# Changes to a helical minibinder against a Streptomyces canus NTF2 family protein

The target was a nuclear transport factor 2 (NTF2) family protein from Streptomyces canus, and the sequence used may represent one domain of it.

Target sequence: MTAIQRTPTDTVRSLFAAIDDGNFVSEIDTLVAEDVYFHFGSTEPQSTKAALVGTMEALGGSIDGIRHDISALWEPEPGTVVVTCDVHYRRNDGRELTLPCCNVFRVRDGLVHDYRIYMDINPALAP

The site was largely helical. It combined the small or nonpolar target residues Val25, Ala50, Val53, Gly54, Ala58, Gly60 and Gly61 with the acidic Asp29, Glu57 and Asp64, and included the nearby Asn92.

Starting binder sequence: SRMERQRRRLRELAERVRAAEDPEDKAAYKQGIVALFRALRANGMSEEDLDATLEELEEWFRRQ

Computed backbone of the complex, before any changes:
Amino acid sequence: MTAIQRTPTDTVRSLFAAIDDGNFVSEIDTLVAEDVYFHFGSTEPQSTKAALVGTMEALGGSIDGIRHDISALWEPEPGTVVVTCDVHYRRNDGRELTLPCCNVFRVRDGLVHDYRIYMDINPALAP
Amino acid sequence: SRMERQRRRLRELAERVRAAEDPEDKAAYKQGIVALFRALRANGMSEEDLDATLEELEEWFRRQ
Repeated sequence: MTAIQRTPTDTVRSLFAAIDDGNFVSEIDTLVAEDVYFHFGSTEPQSTKAALVGTMEALGGSIDGIRHDISALWEPEPGTVVVTCDVHYRRNDGRELTLPCCNVFRVRDGLVHDYRIYMDINPALAP
Repeated sequence: SRMERQRRRLRELAERVRAAEDPEDKAAYKQGIVALFRALRANGMSEEDLDATLEELEEWFRRQ
């Protein structure tokens, strides 16, 4: 074994770093399980990594920059990680805004198996 | 540049379409490509840039 298995909180921090650095698709195989449950707000839940990727890329089509500014991150029980953050968006049209977000993850073996995003993203997506 | 990032995202999805063995995964990645492309058009990518991006994707798929 060439590396220590990531803790659940380190997995979540690595996922946010991959998203913020524009490496989500290229790094996702090391971060997210194939059969992940993914639910973004009021959208339909998704049940595979491929569906998660497709949904996240579609949601990001009007966004040319994103940064998660974590305000709190804790593990209330083993493998469950809760994050509150401010998400800074730069839109393709140059507008910038910051939106509050809460995420709940279930992590096992260094991989996210359950990924729930609670936020109103509509201000970032509006024309 | 913004254009280079968006073209990179589309190429990464296209590579996942090619590499996926499960037809449902291929379909999910293809839907992601379509949705991303529609969002880029709706958010002001020029028709010239969209056409160039489409030609790059078509060329990539032909080489598969």

The 64-residue binder addressed this site with an arginine-rich helix 1 and with helix 2, which lay along the target helix bearing Ala50 and Gly61. All structures and outcomes here were computed, and none was measured in a laboratory. Each mutant was compared with the parent sequence, meaning the best design up to that point. Residues belong to the binder unless identified as the target's.

## R5K, Q6K and A35G

With R5K, Q6K and A35G, binding was expected to increase greatly over the starting design. The pose shifted, and the salt bridge to target Asp64 passed from Arg5 to Lys6, which also packed against that residue and hydrogen-bonded to its backbone. The former Gln6 had only grazed the target. Lys5 bonded to the backbone of target Asp21, while Gly35 gave up the packing of Ala35 on target Ala58. Elsewhere, Arg9 gained contacts with target Gly22 and Val25, and Arg2 left target Asn92.

A well-placed positive charge and a flatter helix 2 may both have contributed, but their effects were not separated. This mutant became the parent sequence.

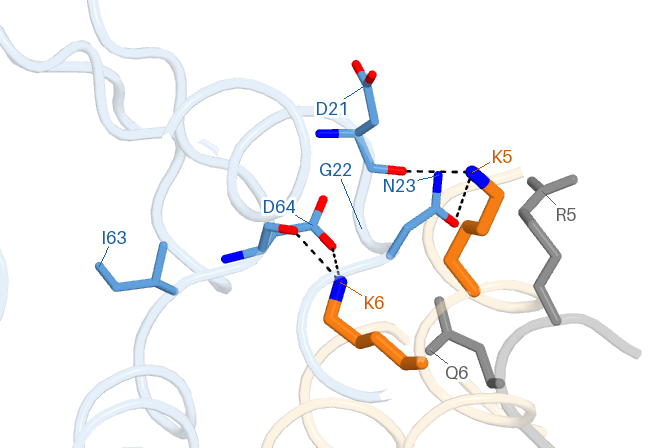
R5K and Q6K near target Asp21 and Asp64, with the old binder laid onto the new pose; old side chains are gray, new ones orange and target residues blue. Here and below, any dashes link polar atoms that lie close in one sampled model; the text follows the consensus of the predictions, so the two can differ.

## R2L, R16L and G35S

R2L, R16L and G35S left the predicted hold on the target much looser, and no reliable pose emerged. In the parent sequence, Arg2 and Arg16 formed salt bridges with target Asp64 and Asp29, respectively. Leucine can form neither, so helix 1 probably lost an anchor at each end. Ser35 also added a side chain close to the target helix. The changes were discarded.

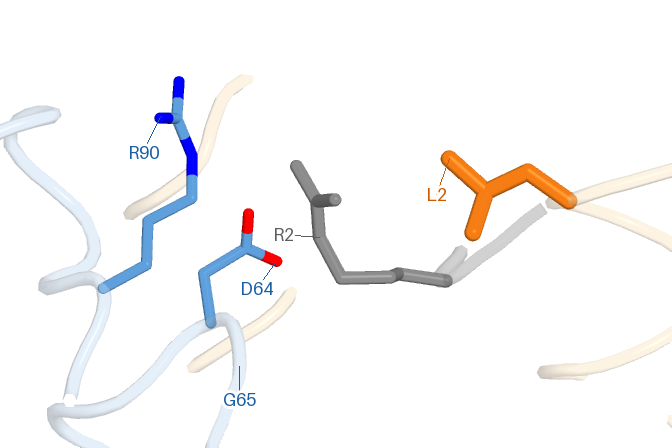
R2L laid onto the earlier pose, near target Asp64 and Arg90.

## D25S, A28W and N43H

The D25S, A28W and N43H changes seemed to hurt predicted binding badly, leaving the binder without a dependable placement. Asp25 and Ala28 had rested on target Ala50, and Asn43 had hydrogen-bonded to target Asn92. Tryptophan may have been too large for a space filled by a methyl group, although the other changes could also have been responsible. None was kept.

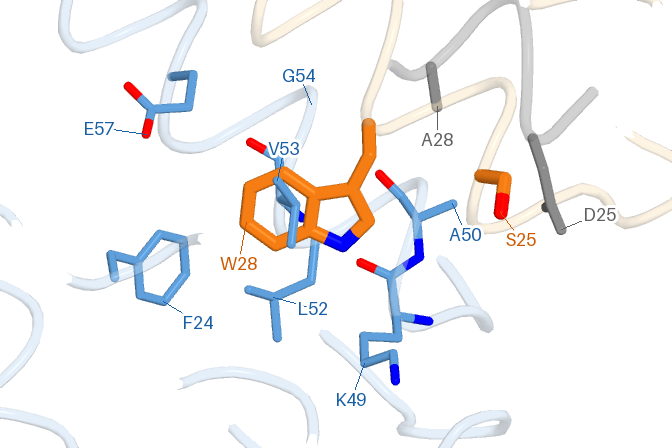
A28W and D25S laid onto the earlier pose, near target Lys49, Ala50 and Val53.

## K6R, E12Y and L36N

Relative to the parent sequence, K6R, E12Y and L36N seemed to disfavor complex formation in the prediction. Arg6 kept the positive charge but bonded to the backbone of target Gly60 and Ile63 instead of pairing with target Asp64. Tyr12 still packed on target Val25 and Ser26 but lacked the backbone hydrogen bond made by Glu12. Asn36 replaced leucine packing on target Glu57 with a hydrogen bond, and Arg9 lost contacts. The new polar interactions apparently did not offset these losses, and the mutant was set aside.

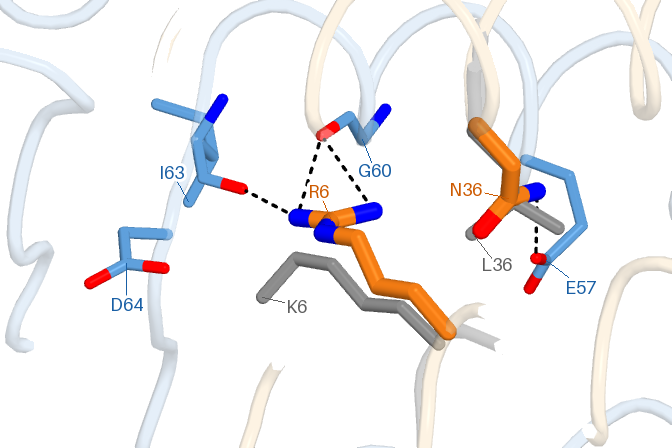
K6R and L36N with target Glu57, Gly60, Ile63 and Asp64.

## V34A, A39G and W60I

V34A, A39G and W60I were introduced next, and the predicted outcome for binding was an improvement. Positions 34 and 60 had no stable target contact before or after. Ala39 had packed on target Gly61, whereas Gly39 only brushed that region, and Gly35 gained a backbone-to-backbone hydrogen bond with target Gly61. Arg9 and Leu36 lost some contacts.

Removing the methyl group at position 39 may have let the backbones approach more closely, though no mutant isolated that change. All three changes entered the parent sequence.

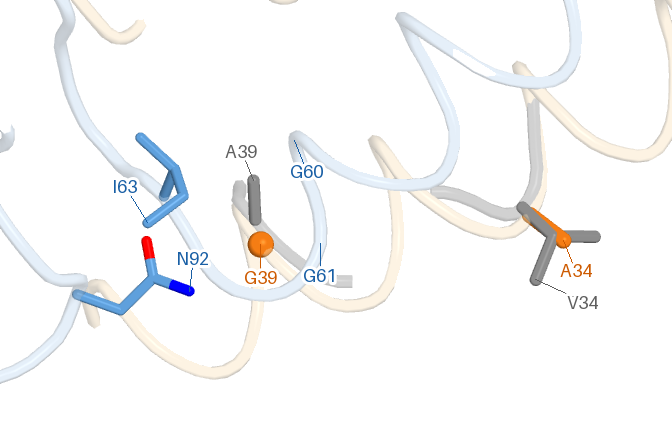
A39G and V34A, shown with target Gly60, Gly61 and Asn92.

## E24D

With E24D, binding was expected to stay about level with the parent sequence. Neither residue made a lasting contact with the target, and shortening the side chain preserved its charge. Glu24 was retained.

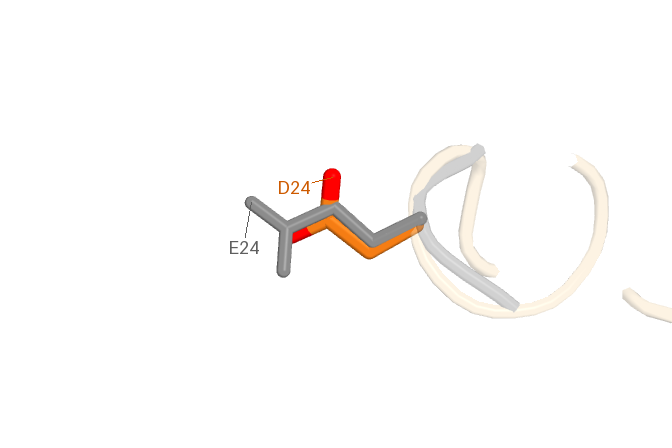
E24D, with no target residue close enough to be drawn.

## Y29K, Q31Y and A42F

Y29K, Q31Y and A42F left the modelled grip far weaker, with no credible pose. Tyr29 had covered target Ala50 and Val53, Gln31 had packed on target Ala58, and Ala42 had met target Asn92. Lysine put a charge against a nonpolar patch, while the new aromatic rings may have crowded helix 2 off the surface. The mutant was dropped.

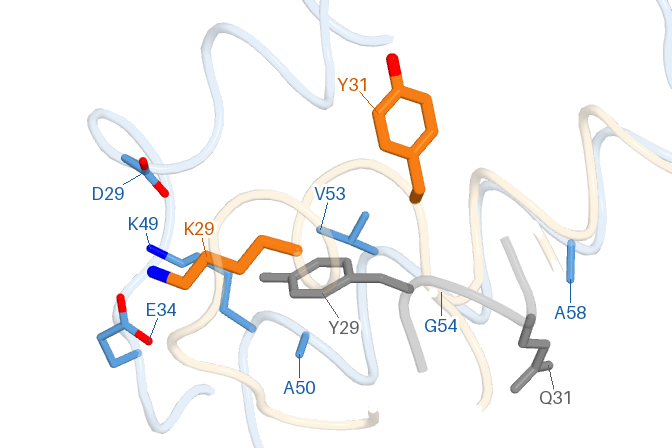
Y29K and Q31Y laid onto the earlier pose, near target Ala50, Val53 and Ala58.

## R2N, L13F and R16I

The R2N, L13F and R16I changes appeared highly damaging to predicted binding, and the binder could not be placed reliably. The arginines that paired with target Asp64 and Asp29 were again removed together, along with the hydrogen bond from Arg16 to the backbone of target Val25. Phe13 may also have overfilled the space between target Val25 and Glu57 that leucine had occupied. The parent sequence stood.

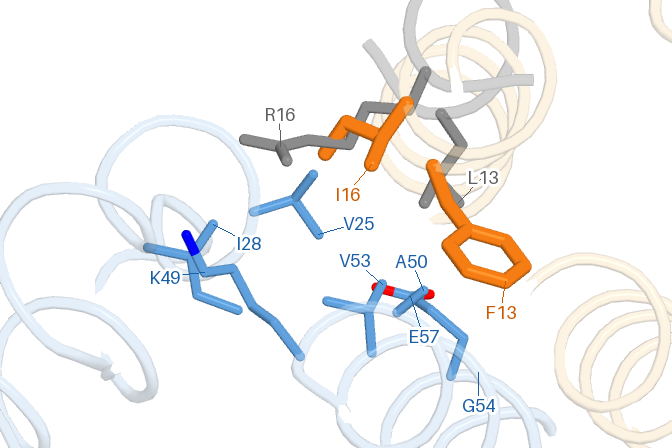
L13F and R16I near target Val25, Ile28 and Glu57.

## D25A, Y29I and R38M

Against the parent sequence, D25A, Y29I and R38M were predicted to disfavor complex formation strongly. Ala25 scarcely reached target Ala50, on which Asp25 had packed. Ile29 kept contact with target Ala50 but lost target Val53, suggesting that a nonpolar side chain also needed the reach of a ring. Met38 lost the glancing contacts of Arg38. The hydrogen bonds from Gly35 to target Gly61 and from Asn43 to target Asn92 disappeared as well. The changes were not adopted.

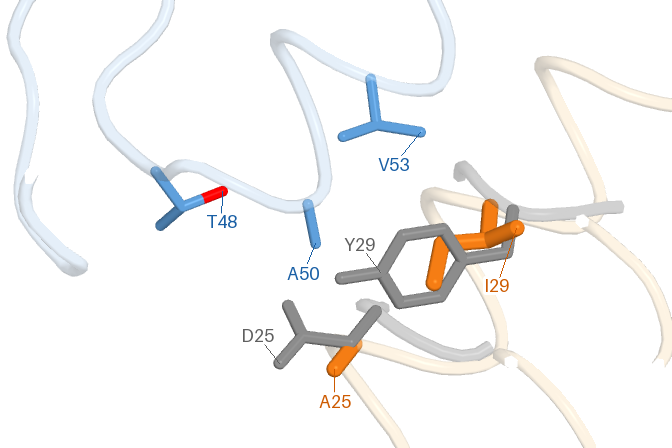
Y29I and D25A with target Thr48, Ala50 and Val53.

## G32V

G32V was made alone, and the computed outcome for binding was a steep decline. Gly32 had lain in light contact with target Gly54, Glu57 and Ala58. Val32 packed on the first two, but Lys5 lost its bond to target Asp21, Lys6 its packing on target Asp64, and Arg9 its packing on target Gly22. The branched side chain probably acted as a wedge, adding local contact while disturbing helix 1. Gly32 was kept.

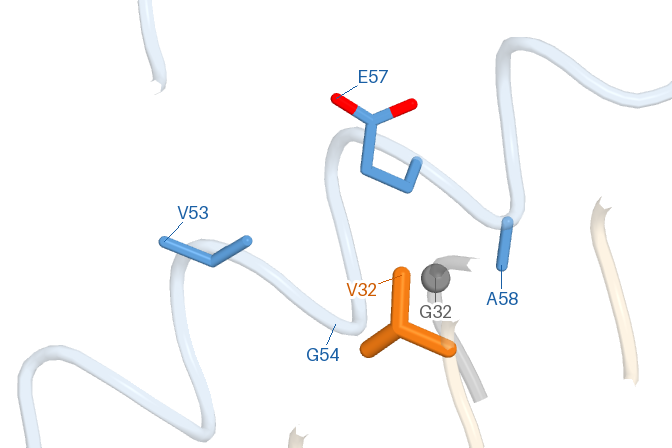
G32V facing target Gly54, Glu57 and Ala58.

## R8Y, R9S and G32V

With R8Y, R9S and G32V, binding was expected to fall sharply, and no convincing pose was found. Arg8 had hydrogen-bonded to target Gly22 and Asn23, and Arg9 had formed a salt bridge with target Glu57, which serine cannot reproduce. Because G32V was very unfavorable alone, this mutant said little about either arginine. It was discarded.

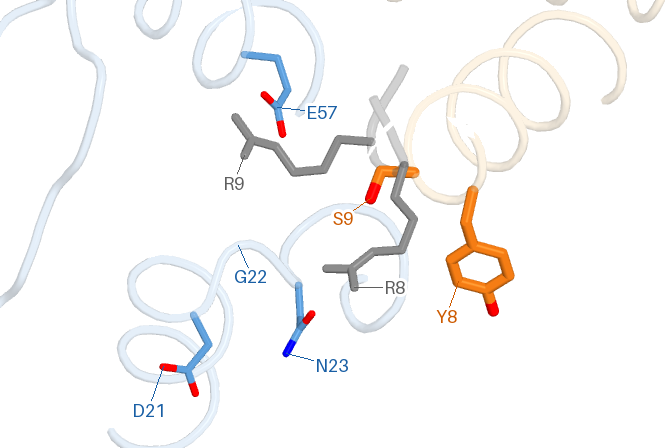
R9S and R8Y laid onto the earlier pose, near target Gly22, Asn23 and Glu57.

## R9H, Y29W and L36H

R9H, Y29W and L36H left the predicted association much looser. His9 and His36 both hydrogen-bonded to target Glu57, but the Arg9 salt bridge was gone, and histidine is mostly uncharged at neutral pH. Trp29 covered target Ala50 and Val53 as tyrosine had. Lys5, Lys6 and Arg8 each lost contacts, pointing to poorer seating of helix 1 despite new packing by His36 and Gln31. The parent sequence was unchanged.

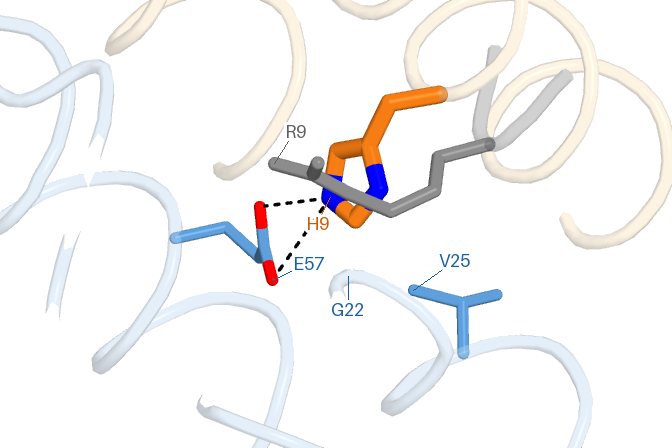
R9H with target Gly22, Val25 and Glu57.

## K6R, E12R and R16G

The K6R, E12R and R16G changes seemed to hurt considerably in the model. Arg6 again failed to pair with target Asp64, this time making no stable contact. Gly16 lost all the interactions of Arg16 and may have destabilized the helix. Arg12 took over the salt bridge to target Asp29, along with the unfavorable proximity to target Lys49, but lacked the bond from Glu12 to the backbone of target Ser26. Relocating the charge did not rescue this combination, which was not kept.

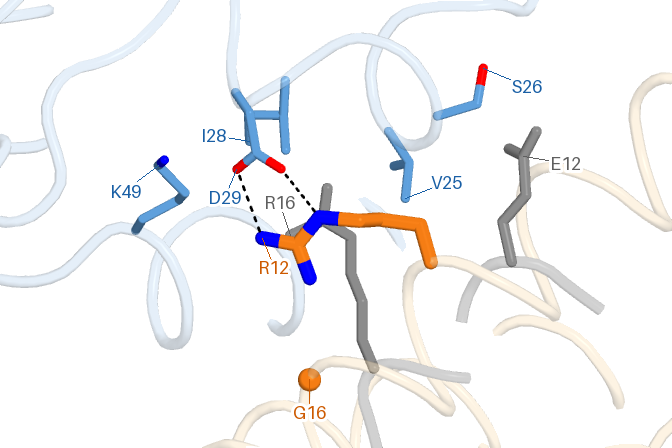
E12R and R16G with target Val25, Ser26, Asp29 and Lys49.

## F61I

Relative to the parent sequence, F61I seemed to favor formation of the modelled complex. Position 61 lay in helix 3 and had no persistent target contact as either residue, so the contacts did not explain the gain. An effect on the binder's own packing was possible. The change was carried forward.

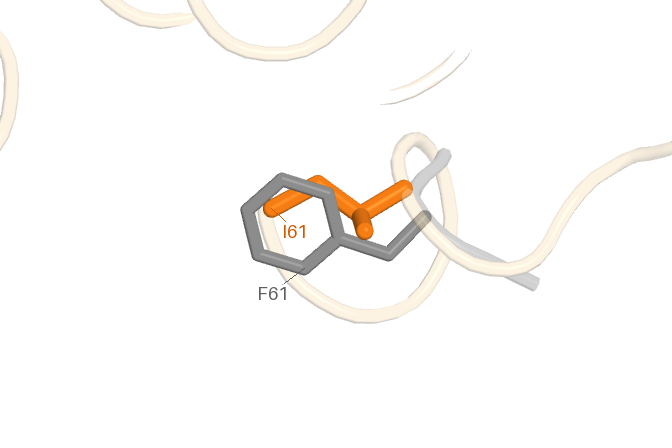
F61I, with no target residue near enough to be shown.

## R2H

The binder next received R2H, and the predicted result was a decline in binding. Arg2 had formed a salt bridge with target Asp64 and packed on target Arg90, whereas His2 only packed on target Asp64. The backbone bond to target Gly61 moved from Gly35 to Gly39, and Lys6 and Asn43 lost contacts. The salt bridge thus appeared to be worth the nearby like charge of target Arg90, and Arg2 was retained.

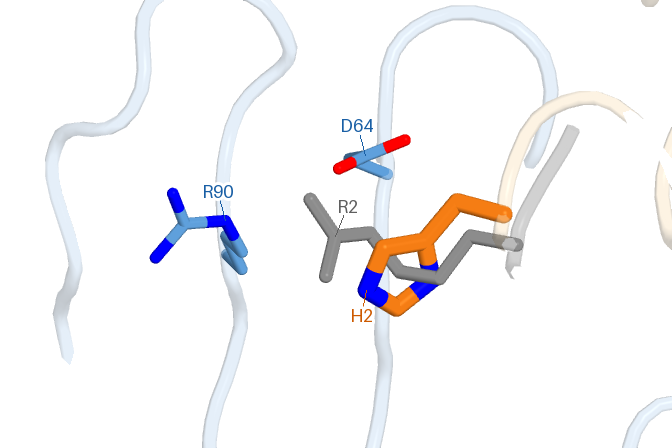
R2H beside target Asp64 and Arg90.

## A28L, G35A and R38F

With A28L, G35A and R38F, binding was expected to decrease markedly. Leu28 extended the packing of Ala28 from target Ala50 to target Ala51, but Ala35 lacked the backbone hydrogen bond to target Gly61, and Phe38 made no stable contact. Asn43 gained a bond to target Asp64 and lost packing on target Asn92. As with G32V, added bulk may have held the helices apart. The mutant was set aside.

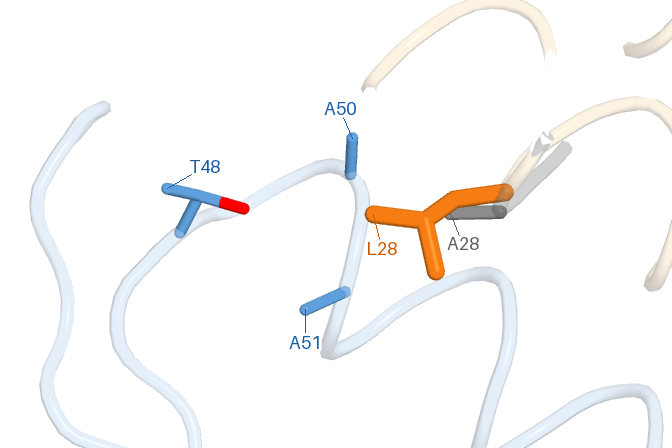
A28L with target Thr48, Ala50 and Ala51.

## K6N, D25E and Y29A

K6N, D25E and Y29A left the computed hold far looser, without a trustworthy pose. Asn6 could not replace the lysine salt bridge to target Asp64, and Ala29 removed the ring covering target Ala50 and Val53. Glu25 preserved a negative charge at a position already close to target Glu34. Weakening both helices at once was a plausible cause, and the changes were discarded.

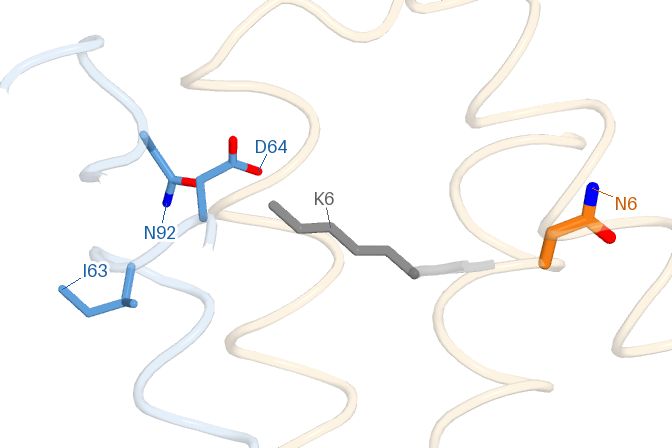
K6N laid onto the earlier pose, near target Ile63, Asp64 and Asn92.

## The resulting design and the preferences of the site

The best design overall was the F61I mutant, which also carried R5K, Q6K, V34A, A35G, A39G and W60I. Its interface was modelled with confidence, and its predicted binding was far better than that of the starting design.

Final binder sequence: SRMEKKRRRLRELAERVRAAEDPEDKAAYKQGIAGLFRGLRANGMSEEDLDATLEELEEIIRRQ

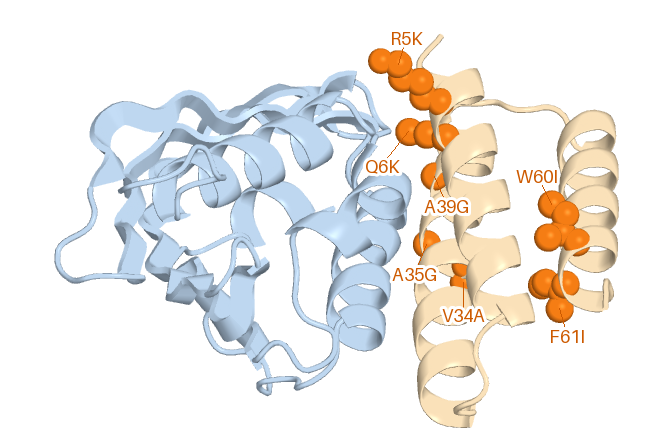
The whole final complex, with the target pale blue, the binder pale orange and side chains that differ from the start as orange spheres.

On helix 1, the predictions favored positive side chains matched to the target's acids: Arg2 and Lys6 for target Asp64, Arg9 for target Glu57, and Arg16 for target Asp29. Arginine did not reproduce the role of lysine at position 6. Arg8 bonded to target Gly22 and Asn23, while Glu12 and Leu13 covered target Val25.

On helix 2, they favored a flat face, with glycine at positions 32, 35 and 39 and a backbone bond from Gly35 to target Gly61. Asp25, Ala28 and the ring of Tyr29 covered target Ala50, with Tyr29 also reaching target Val53. Gln31 and Leu36 packed on target Ala58 and Glu57, and Ala42 and Asn43 met target Asn92. Away from the interface, isoleucine was preferred to phenylalanine at position 61.

The predictions argued against neutralizing the helix 1 charges, removing the ring at position 29, or adding bulk to the flat face, even where that created contacts. Evidence was most direct for positions 2, 32 and 61, which were changed singly; the other preferences were inferred from combined changes and modelled contacts.